# Tuning a minibinder against Nocardia methionine-tRNA ligase

The target was this sequence from Nocardia methionine-tRNA ligase, possibly a single domain: MIEIDDFTKIDIRVGTVVECTEIAGSHSILRLTVDFGDGVSRTVLSGLKKLYSPADLLGYSFAFIVNLRPRVMMGQESQGMMLTIESDPPALLPVSPEIAPGSRLL

The starting design was a 66-residue minibinder: MYEALYWLGWEFVEEVKEKYGADEEELFEFFEEAMDEVLEEFGNEGSVEEKFEVFMEKFLTKFFNN

Modelled complex:
């Protein structure tokens, strides 16, 4: 059980995937460039490569945690984490296309 | 939490890299192999904490034994 103050520390925003590339030498990681409507794209590294192709992600909107401490993996910085459904296999949780990038989940 | 496990896993690998000064490409290979094994073993069951503990064990086994 957590307190509401624990939840309000988390910044979750709608982002649109505007670029999706593979990382050389990786069989599991996709590099996403995500637009949050603030004029600055962010890079998100995601473990979805074995499950989804760029065509499944590019142009679609999803929810992301955006205030995690950035991580560097193989010279690539990850500035957020996509929220997915923990099923078998993991499933995408798309956001309706009419919702503006940068919209906050709260 | 699928993506959370990847974040935790790589955080651990970064600690190993810092402690031992190992080659990042080799560590990345062990990371992906250990992650594949954990995800296959657990499917969508088990907590992130349980998966992360098993991930660390598998990763260290690969790191120290190749």
């Amino acid at each position: 059980m957590i307190e509401i103050d624990d939840f309000t520390k988390i910044d979750i925003r709608v982002g649109t995937v505007v670029e999706c590339t593979e990382i050389a030498g990786s069989h599991s990681i996709l590099r996403l460039t995500v637009d949050f409507g603030d004029g600055v794209s962010r890079t998100v590294l995601s473990g979805l490569k074995k499950l989804y192709s760029p065509a499944d992600l590019l142009g679609y909107s999803f929810a992301f945690i955006v205030n995690l401490r950035p991580r560097v993996m193989m010279g690539q910085e990850s500035q957020g984490m996509m929220l997915t459904i923990e099923s078998d296999p993991p499933a995408l949780l798309p956001v309706s296309p009419e919702i503006a990038p940068g919209s906050r989940l709260l | 939490m699928y993506e959370a496990l990847y974040w935790l896993g790589w955080e651990f690998v970064e600690e190993v890299k810092e402690k031992y000064g190992a080659d990042e490409e080799e560590l990345f290979e062990f990371f992906e192999e250990a992650m594949d094994e954990v995800l296959e073993e657990f499917g969508n069951e088990g907590s992130v904490e349980e998966k992360f503990e098993v991930f660390m064990e598998k990763f260290l086994t690969k790191f120290f034994n190749n």

The binder's first helix lay across target Ser46, Gly47, Arg71 and Met81. Its second helix met the target's polar Ser26-His27-Ser28 loop and the hydrophobic pair Met73 and Met74. All structures and binding effects described here were computed rather than measured.

Each candidate was made from the parent sequence, meaning the best design up to that point.

## 1. Y2G, E3R, A4L, E32T

With Y2G, E3R, A4L and E32T, computed binding went down sharply. Binder Tyr2 had rested against target Leu48, Leu51 and Pro90, while Ala4 touched target Met81. Binder Glu3 and Glu32 had hydrogen-bonded to target Ser46 and the polar loop, respectively. No reliable bound structure emerged, and no single mutation could be blamed.

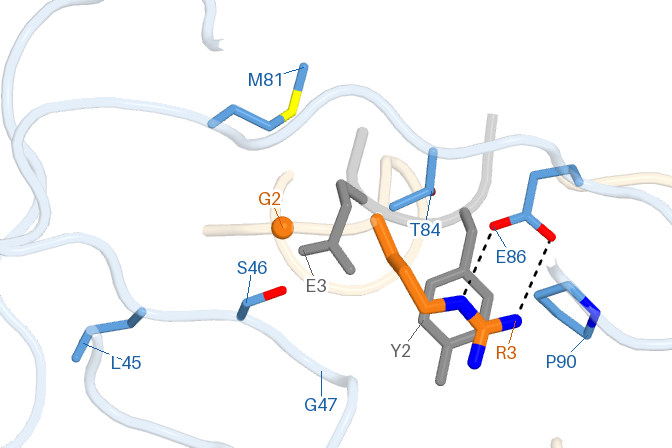
E3R and Y2G near target Ser46, Gly47 and Pro90, with old side chains gray, new ones orange and target residues blue. Throughout, dashed lines are the polar contacts of just the one model drawn; the description keeps to bonds found in a majority of the models.

## 2. E26D, F28L

E26D and F28L left predicted affinity about level, and neither was kept. Binder position 26 made no lasting target contact in either form. The smaller Leu28 retained phenylalanine's contacts with target Ser26, Met73 and Met74 but lost Ile29, suggesting that the ring was dispensable.

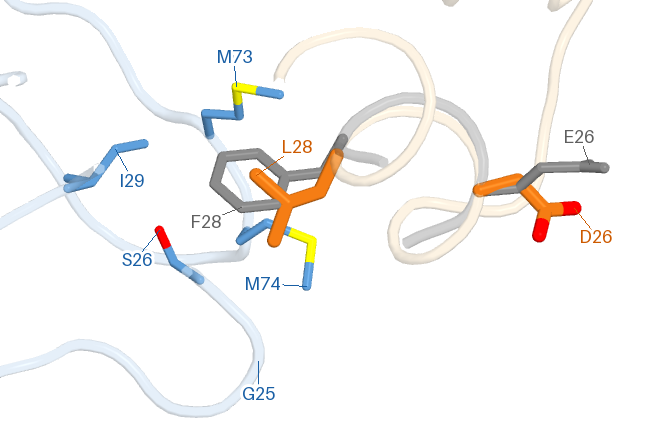
F28L and E26D, with target Ser26, Ile29, Met73 and Met74.

## 3. W10F, E14V, E24L, E32I

The candidate carrying W10F, E14V, E24L and E32I was predicted to bind far worse. Binder Trp10, Glu24 and Glu32 had hydrogen-bonded to target Val72, Met74 and the polar loop, respectively, while Glu14 only grazed the target. None of the new side chains could form hydrogen bonds, a plausible cause, though the complex was too uncertain to inspect.

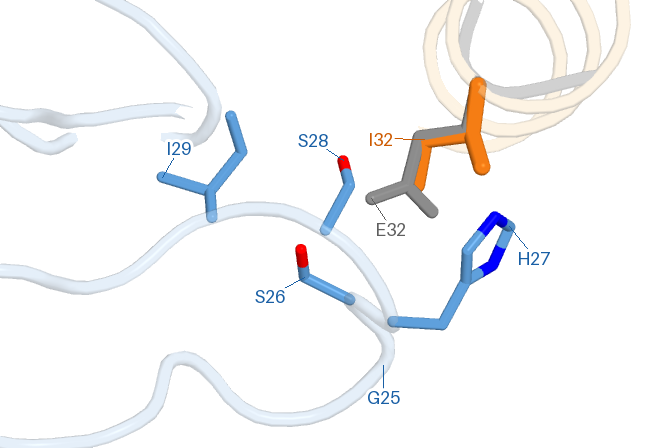
E32I overlaid on the parent's pose, beside target Ser26, His27 and Ser28.

## 4. Y2W, Y6D, W10Q, E11N

Predicted affinity fell with Y2W, Y6D, W10Q and E11N. These first-helix mutations enlarged one aromatic residue, made two others small and polar, and removed the charge that paired with target Arg71. Poorer packing against target Ile29 and Met73 may have contributed, but the binder could not be placed reliably.

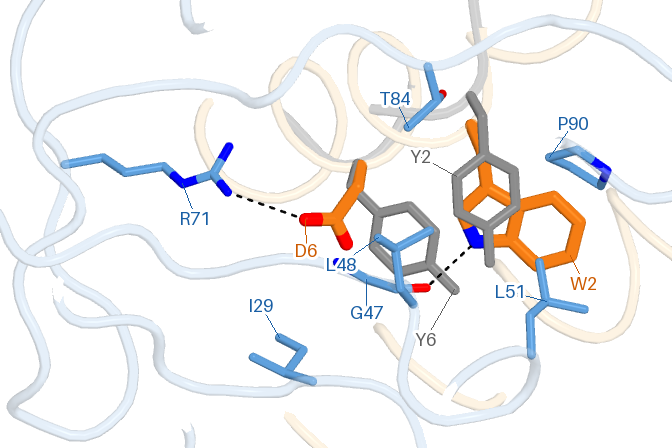
Y2W and Y6D, with target Ile29, Gly47, Leu48 and Pro90.

## 5. E3R, F31L

Pairing E3R with F31L sent computed binding down. Binder Glu3 had hydrogen-bonded to target Ser46 and the Gly47 backbone, and binder Phe31 had leaned on target Met73. Without a trustworthy bound structure, both the charge reversal and the lost ring remained suspects.

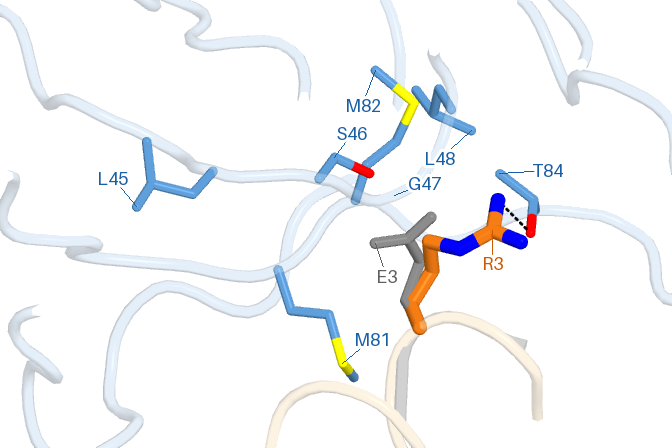
E3R beside target Ser46, Gly47 and Met81.

## 6. Y6R, W10F, F28L, E32N

Y6R, W10F, F28L and E32N together brought a steep fall in predicted affinity. Binder Tyr6 had covered target Ser28, Ile29 and Gly47, and arginine replaced its ring with a flexible, charged chain. Binder Asn32 was shorter than the glutamate that had reached the polar loop. Either could have hurt, but the binding geometry was unresolved.

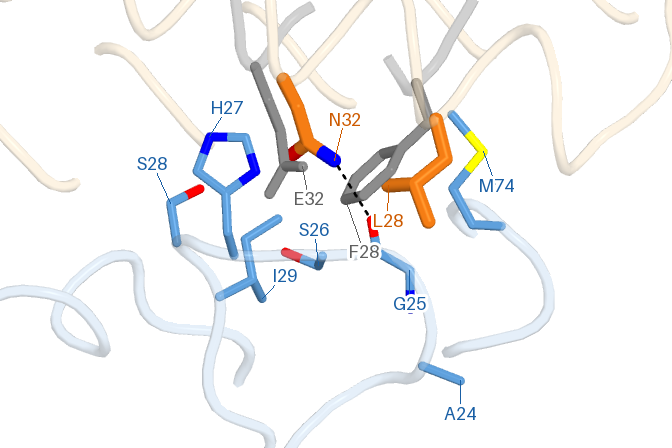
E32N and F28L, with target Ser26, His27, Ser28 and Met74.

## 7. E32Q

With E32Q alone, the design was predicted to bind worse. Binder Glu32 had hydrogen-bonded to target Ser26, His27 and Ser28, including the backbones of the last two. Glutamine kept bonds to Ser26 and the His27 backbone and added one to the Gly25 backbone, but lost Ser28. The loop appeared to prefer a carboxylate, whose two oxygens can both accept hydrogen bonds.

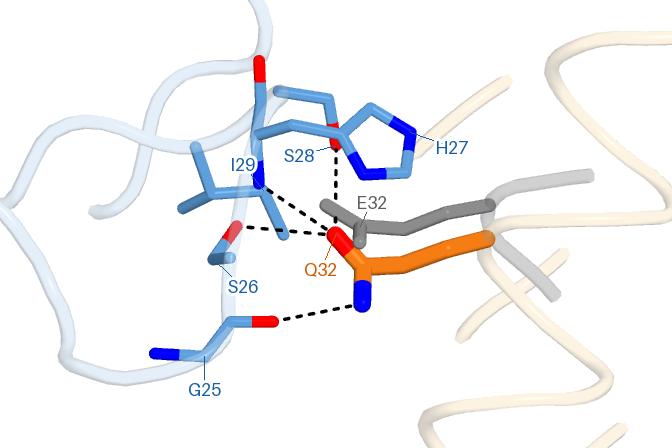
E32Q beside the target loop from Gly25 to Ile29.

## 8. W10F, A22G, F28L, E45K

Computed binding went up with W10F, A22G, F28L and E45K, and this candidate became the parent sequence. Binder Phe10 gave up tryptophan's hydrogen bond to the target Val72 backbone but nestled against Ile29 and Leu45 as well as Met73. Nearby, binder Tyr6 gained a hydrogen bond to target Ser28, and binder Val13 reached Met73.

Binder positions 22 and 45 had no persistent target contacts, and Leu28 packed as in candidate 2. A better hydrophobic fit at position 10 was therefore plausible, although its effect was not isolated.

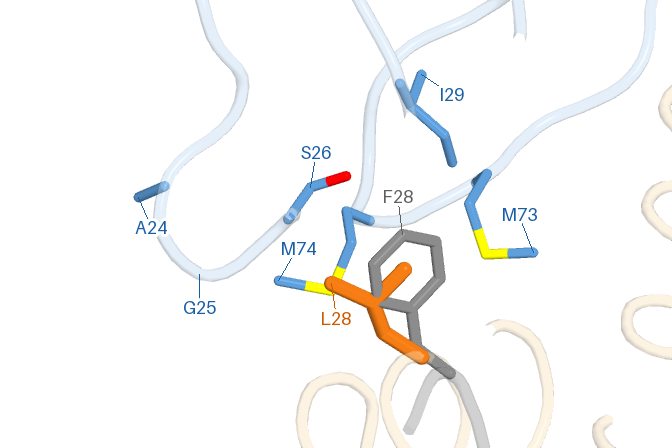
F28L near target Ser26, Ile29, Met73 and Met74.

## 9. E3R

On its own, E3R made predicted affinity fall sharply. Binder Glu3 had tucked against target Leu48 and Met81 while hydrogen-bonding to Ser46 and the Gly47 backbone. Arginine, a longer, positive side chain that donates hydrogen bonds, probably could not fill that role, and no dependable complex was obtained.

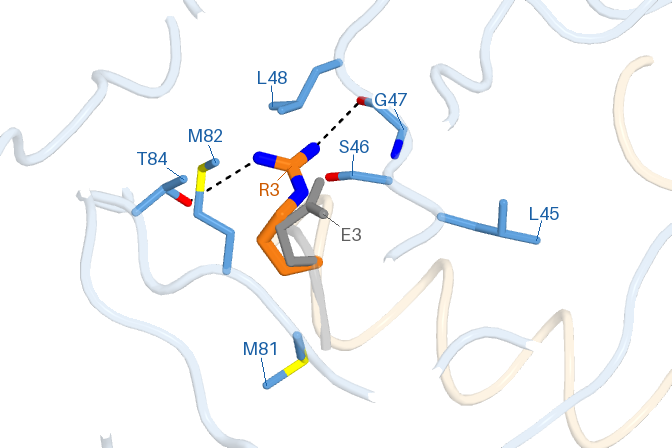
E3R among target Ser46, Gly47, Leu48 and Met81.

## 10. M1S

The M1S candidate was predicted to bind better, and the mutation was carried forward. At the binder's N-terminus, methionine had only brushed target Glu86, whereas serine hydrogen-bonded to it. A small polar residue seemed a better neighbor for this acidic loop position.

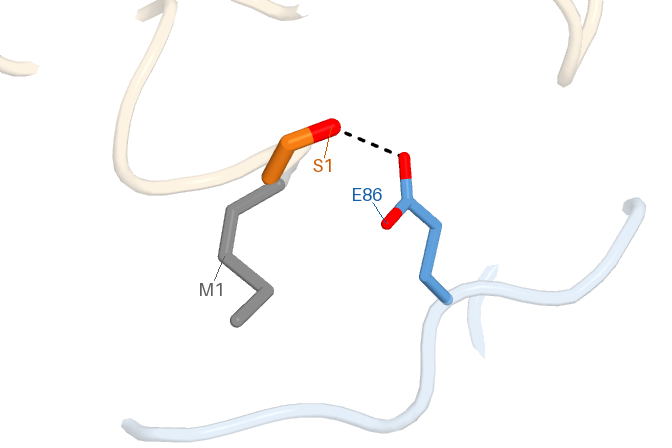
M1S beside target Glu86.

## 11. S1H, Y2Q, W7E, E24I

After S1H, Y2Q, W7E and E24I, computed binding went down. Binder His1 still bonded to target Glu86, and binder Ile24 still touched Met74. Gln2, however, lost tyrosine's packing against target Leu48 and Leu51. Binder Glu7 gained a hydrogen bond to target Ser78 but surrendered tryptophan's contacts with Leu68, Arg71 and Gly80. The missing aromatic surface was the likeliest cost.

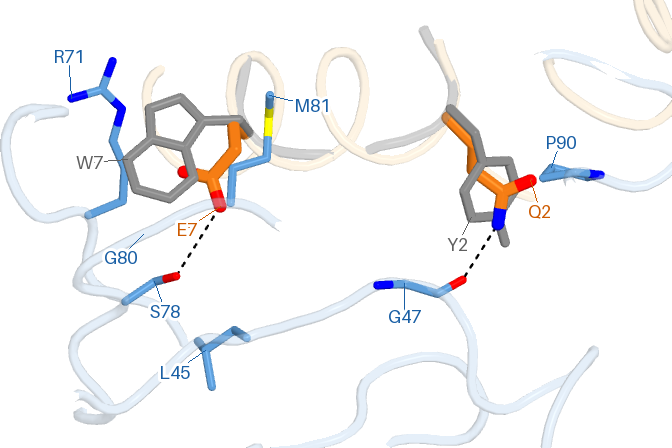
W7E and Y2Q, with target Gly47, Arg71, Ser78, Met81 and Pro90.

## 12. L28Y, E32T

Predicted affinity dropped heavily with L28Y and E32T. Tyrosine added bulk where binder Leu28 had met target Ser26, Met73 and Met74, and threonine removed the carboxylate facing the polar loop. The bound arrangement was uncertain, but the result matched the direction of the earlier Glu32 replacements.

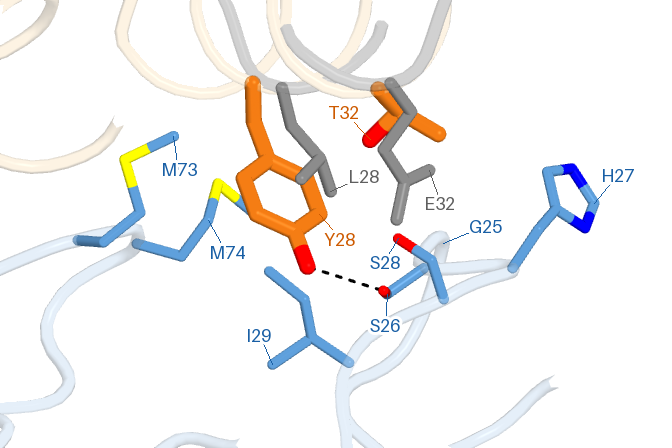
L28Y and E32T near target Ser26, His27, Ser28, Met73 and Met74.

## 13. Y6Q, E11Y

Y6Q with E11Y gave a candidate predicted to bind much worse. Binder Gln6 exchanged tyrosine's hold on target Ser28 for contacts with Ser46 and the Gly47 backbone. Binder Tyr11 bonded to the target Arg69 backbone and still touched Arg71, but could not form the salt bridge. The new contacts apparently did not repay the losses.

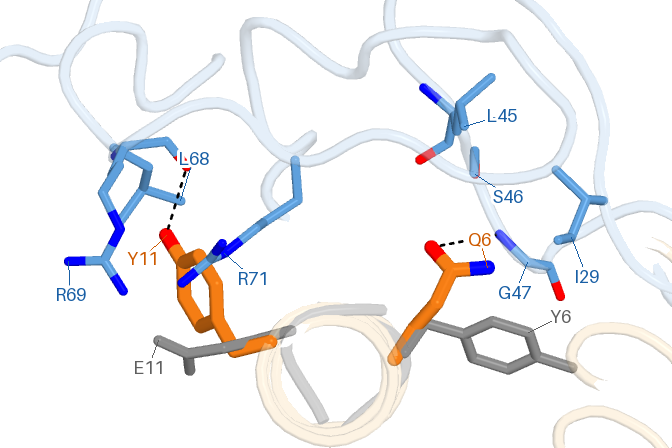
Y6Q and E11Y, with target Ser46, Gly47, Arg69 and Arg71.

## 14. N44T

Computed binding was essentially unchanged by N44T, so the parent sequence stood. Asparagine and threonine, both small and polar, each rested against target Asp88 from this binder loop.

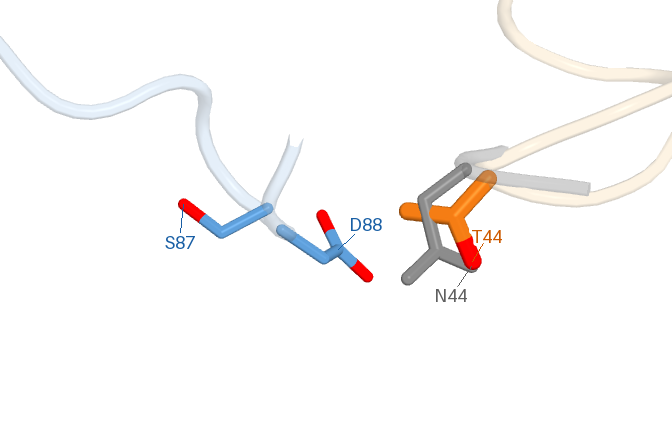
N44T beside target Ser87 and Asp88.

## 15. F12V, E24D

Predicted affinity rose with F12V and E24D, and both joined the parent sequence. Binder position 12 made no sustained target contact before or after, and the shorter Asp24 touched target Met74 as glutamate had. Binder Glu14 gained packing against target Arg71, but the contacts did not clearly explain the improvement.

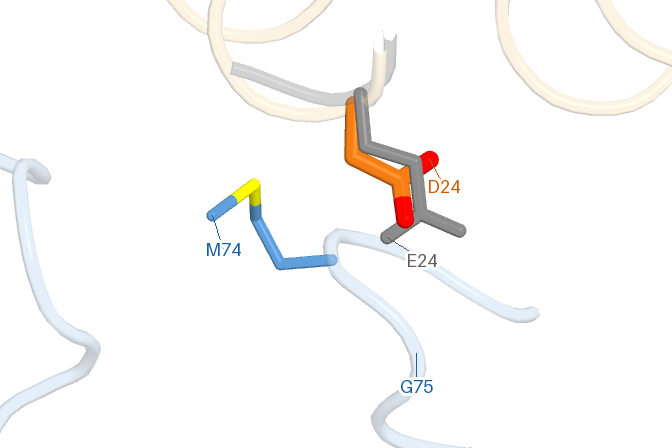
E24D beside target Met74 and Gly75.

## 16. E3L, W7V, N44H, G46R

The combination of E3L, W7V, N44H and G46R lowered computed binding. Binder Leu3 packed against target Leu48, Met81 and Met82 but lacked glutamate's hydrogen bonds. Of binder Trp7's partners, valine kept only Met81. Binder His44 added contacts with target Ser87 and Pro90, seemingly too little to compensate, while binder Arg46 found no stable partner.

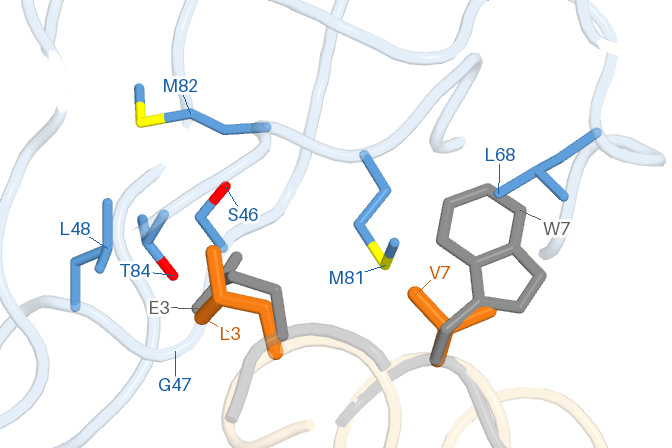
E3L and W7V, with target Ser46, Gly47, Leu68 and Met81.

## The resulting design

Candidate 15 was the best overall, carrying M1S, W10F, F12V, A22G, E24D, F28L and E45K. It was predicted to bind far better than the starting design, with moderate confidence in the modelled interface.

Its sequence was: SYEALYWLGFEVVEEVKEKYGGDDEELLEFFEEAMDEVLEEFGNKGSVEEKFEVFMEKFLTKFFNN

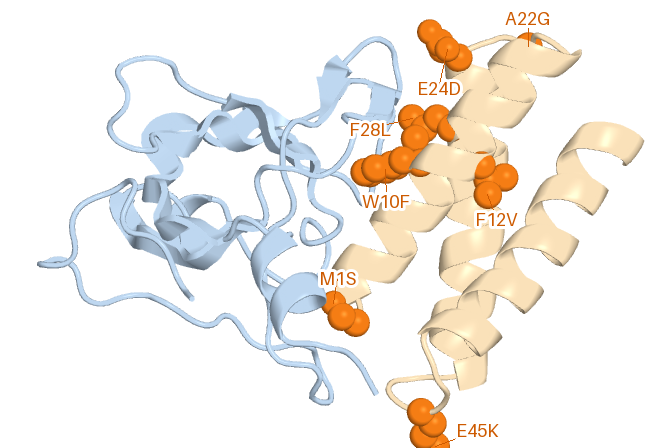
The final complex, with the target pale blue, the binder pale orange and side chains that differ from the start as orange spheres.

## What this target wants from a binder

The predictions favored glutamates at binder positions 3 and 32, accepting hydrogen bonds from target Ser46-Gly47 and Ser26-His27-Ser28, respectively. Single mutations supported both, and every candidate that replaced either was predicted to bind worse.

They also favored an aromatic first helix, though this evidence came from combined mutations: Tyr2 against target Leu48, Leu51 and Pro90, Tyr6 at target Ser28, and Trp7 across target Leu68, Arg71 and Met81. In the best design, binder Phe10, Leu28 and Phe31 covered the hydrophobic patch around target Met73 and Met74. Binder Glu11 and Glu14 paired with target Arg71, and a small polar Ser1 met target Glu86.

By these predictions, the changes to avoid were neutralizing or reversing the two anchoring glutamates and trading the rings at positions 2, 6 and 7 for small or polar side chains. Binder positions 24, 28 and 44 left more room for conservative substitutions.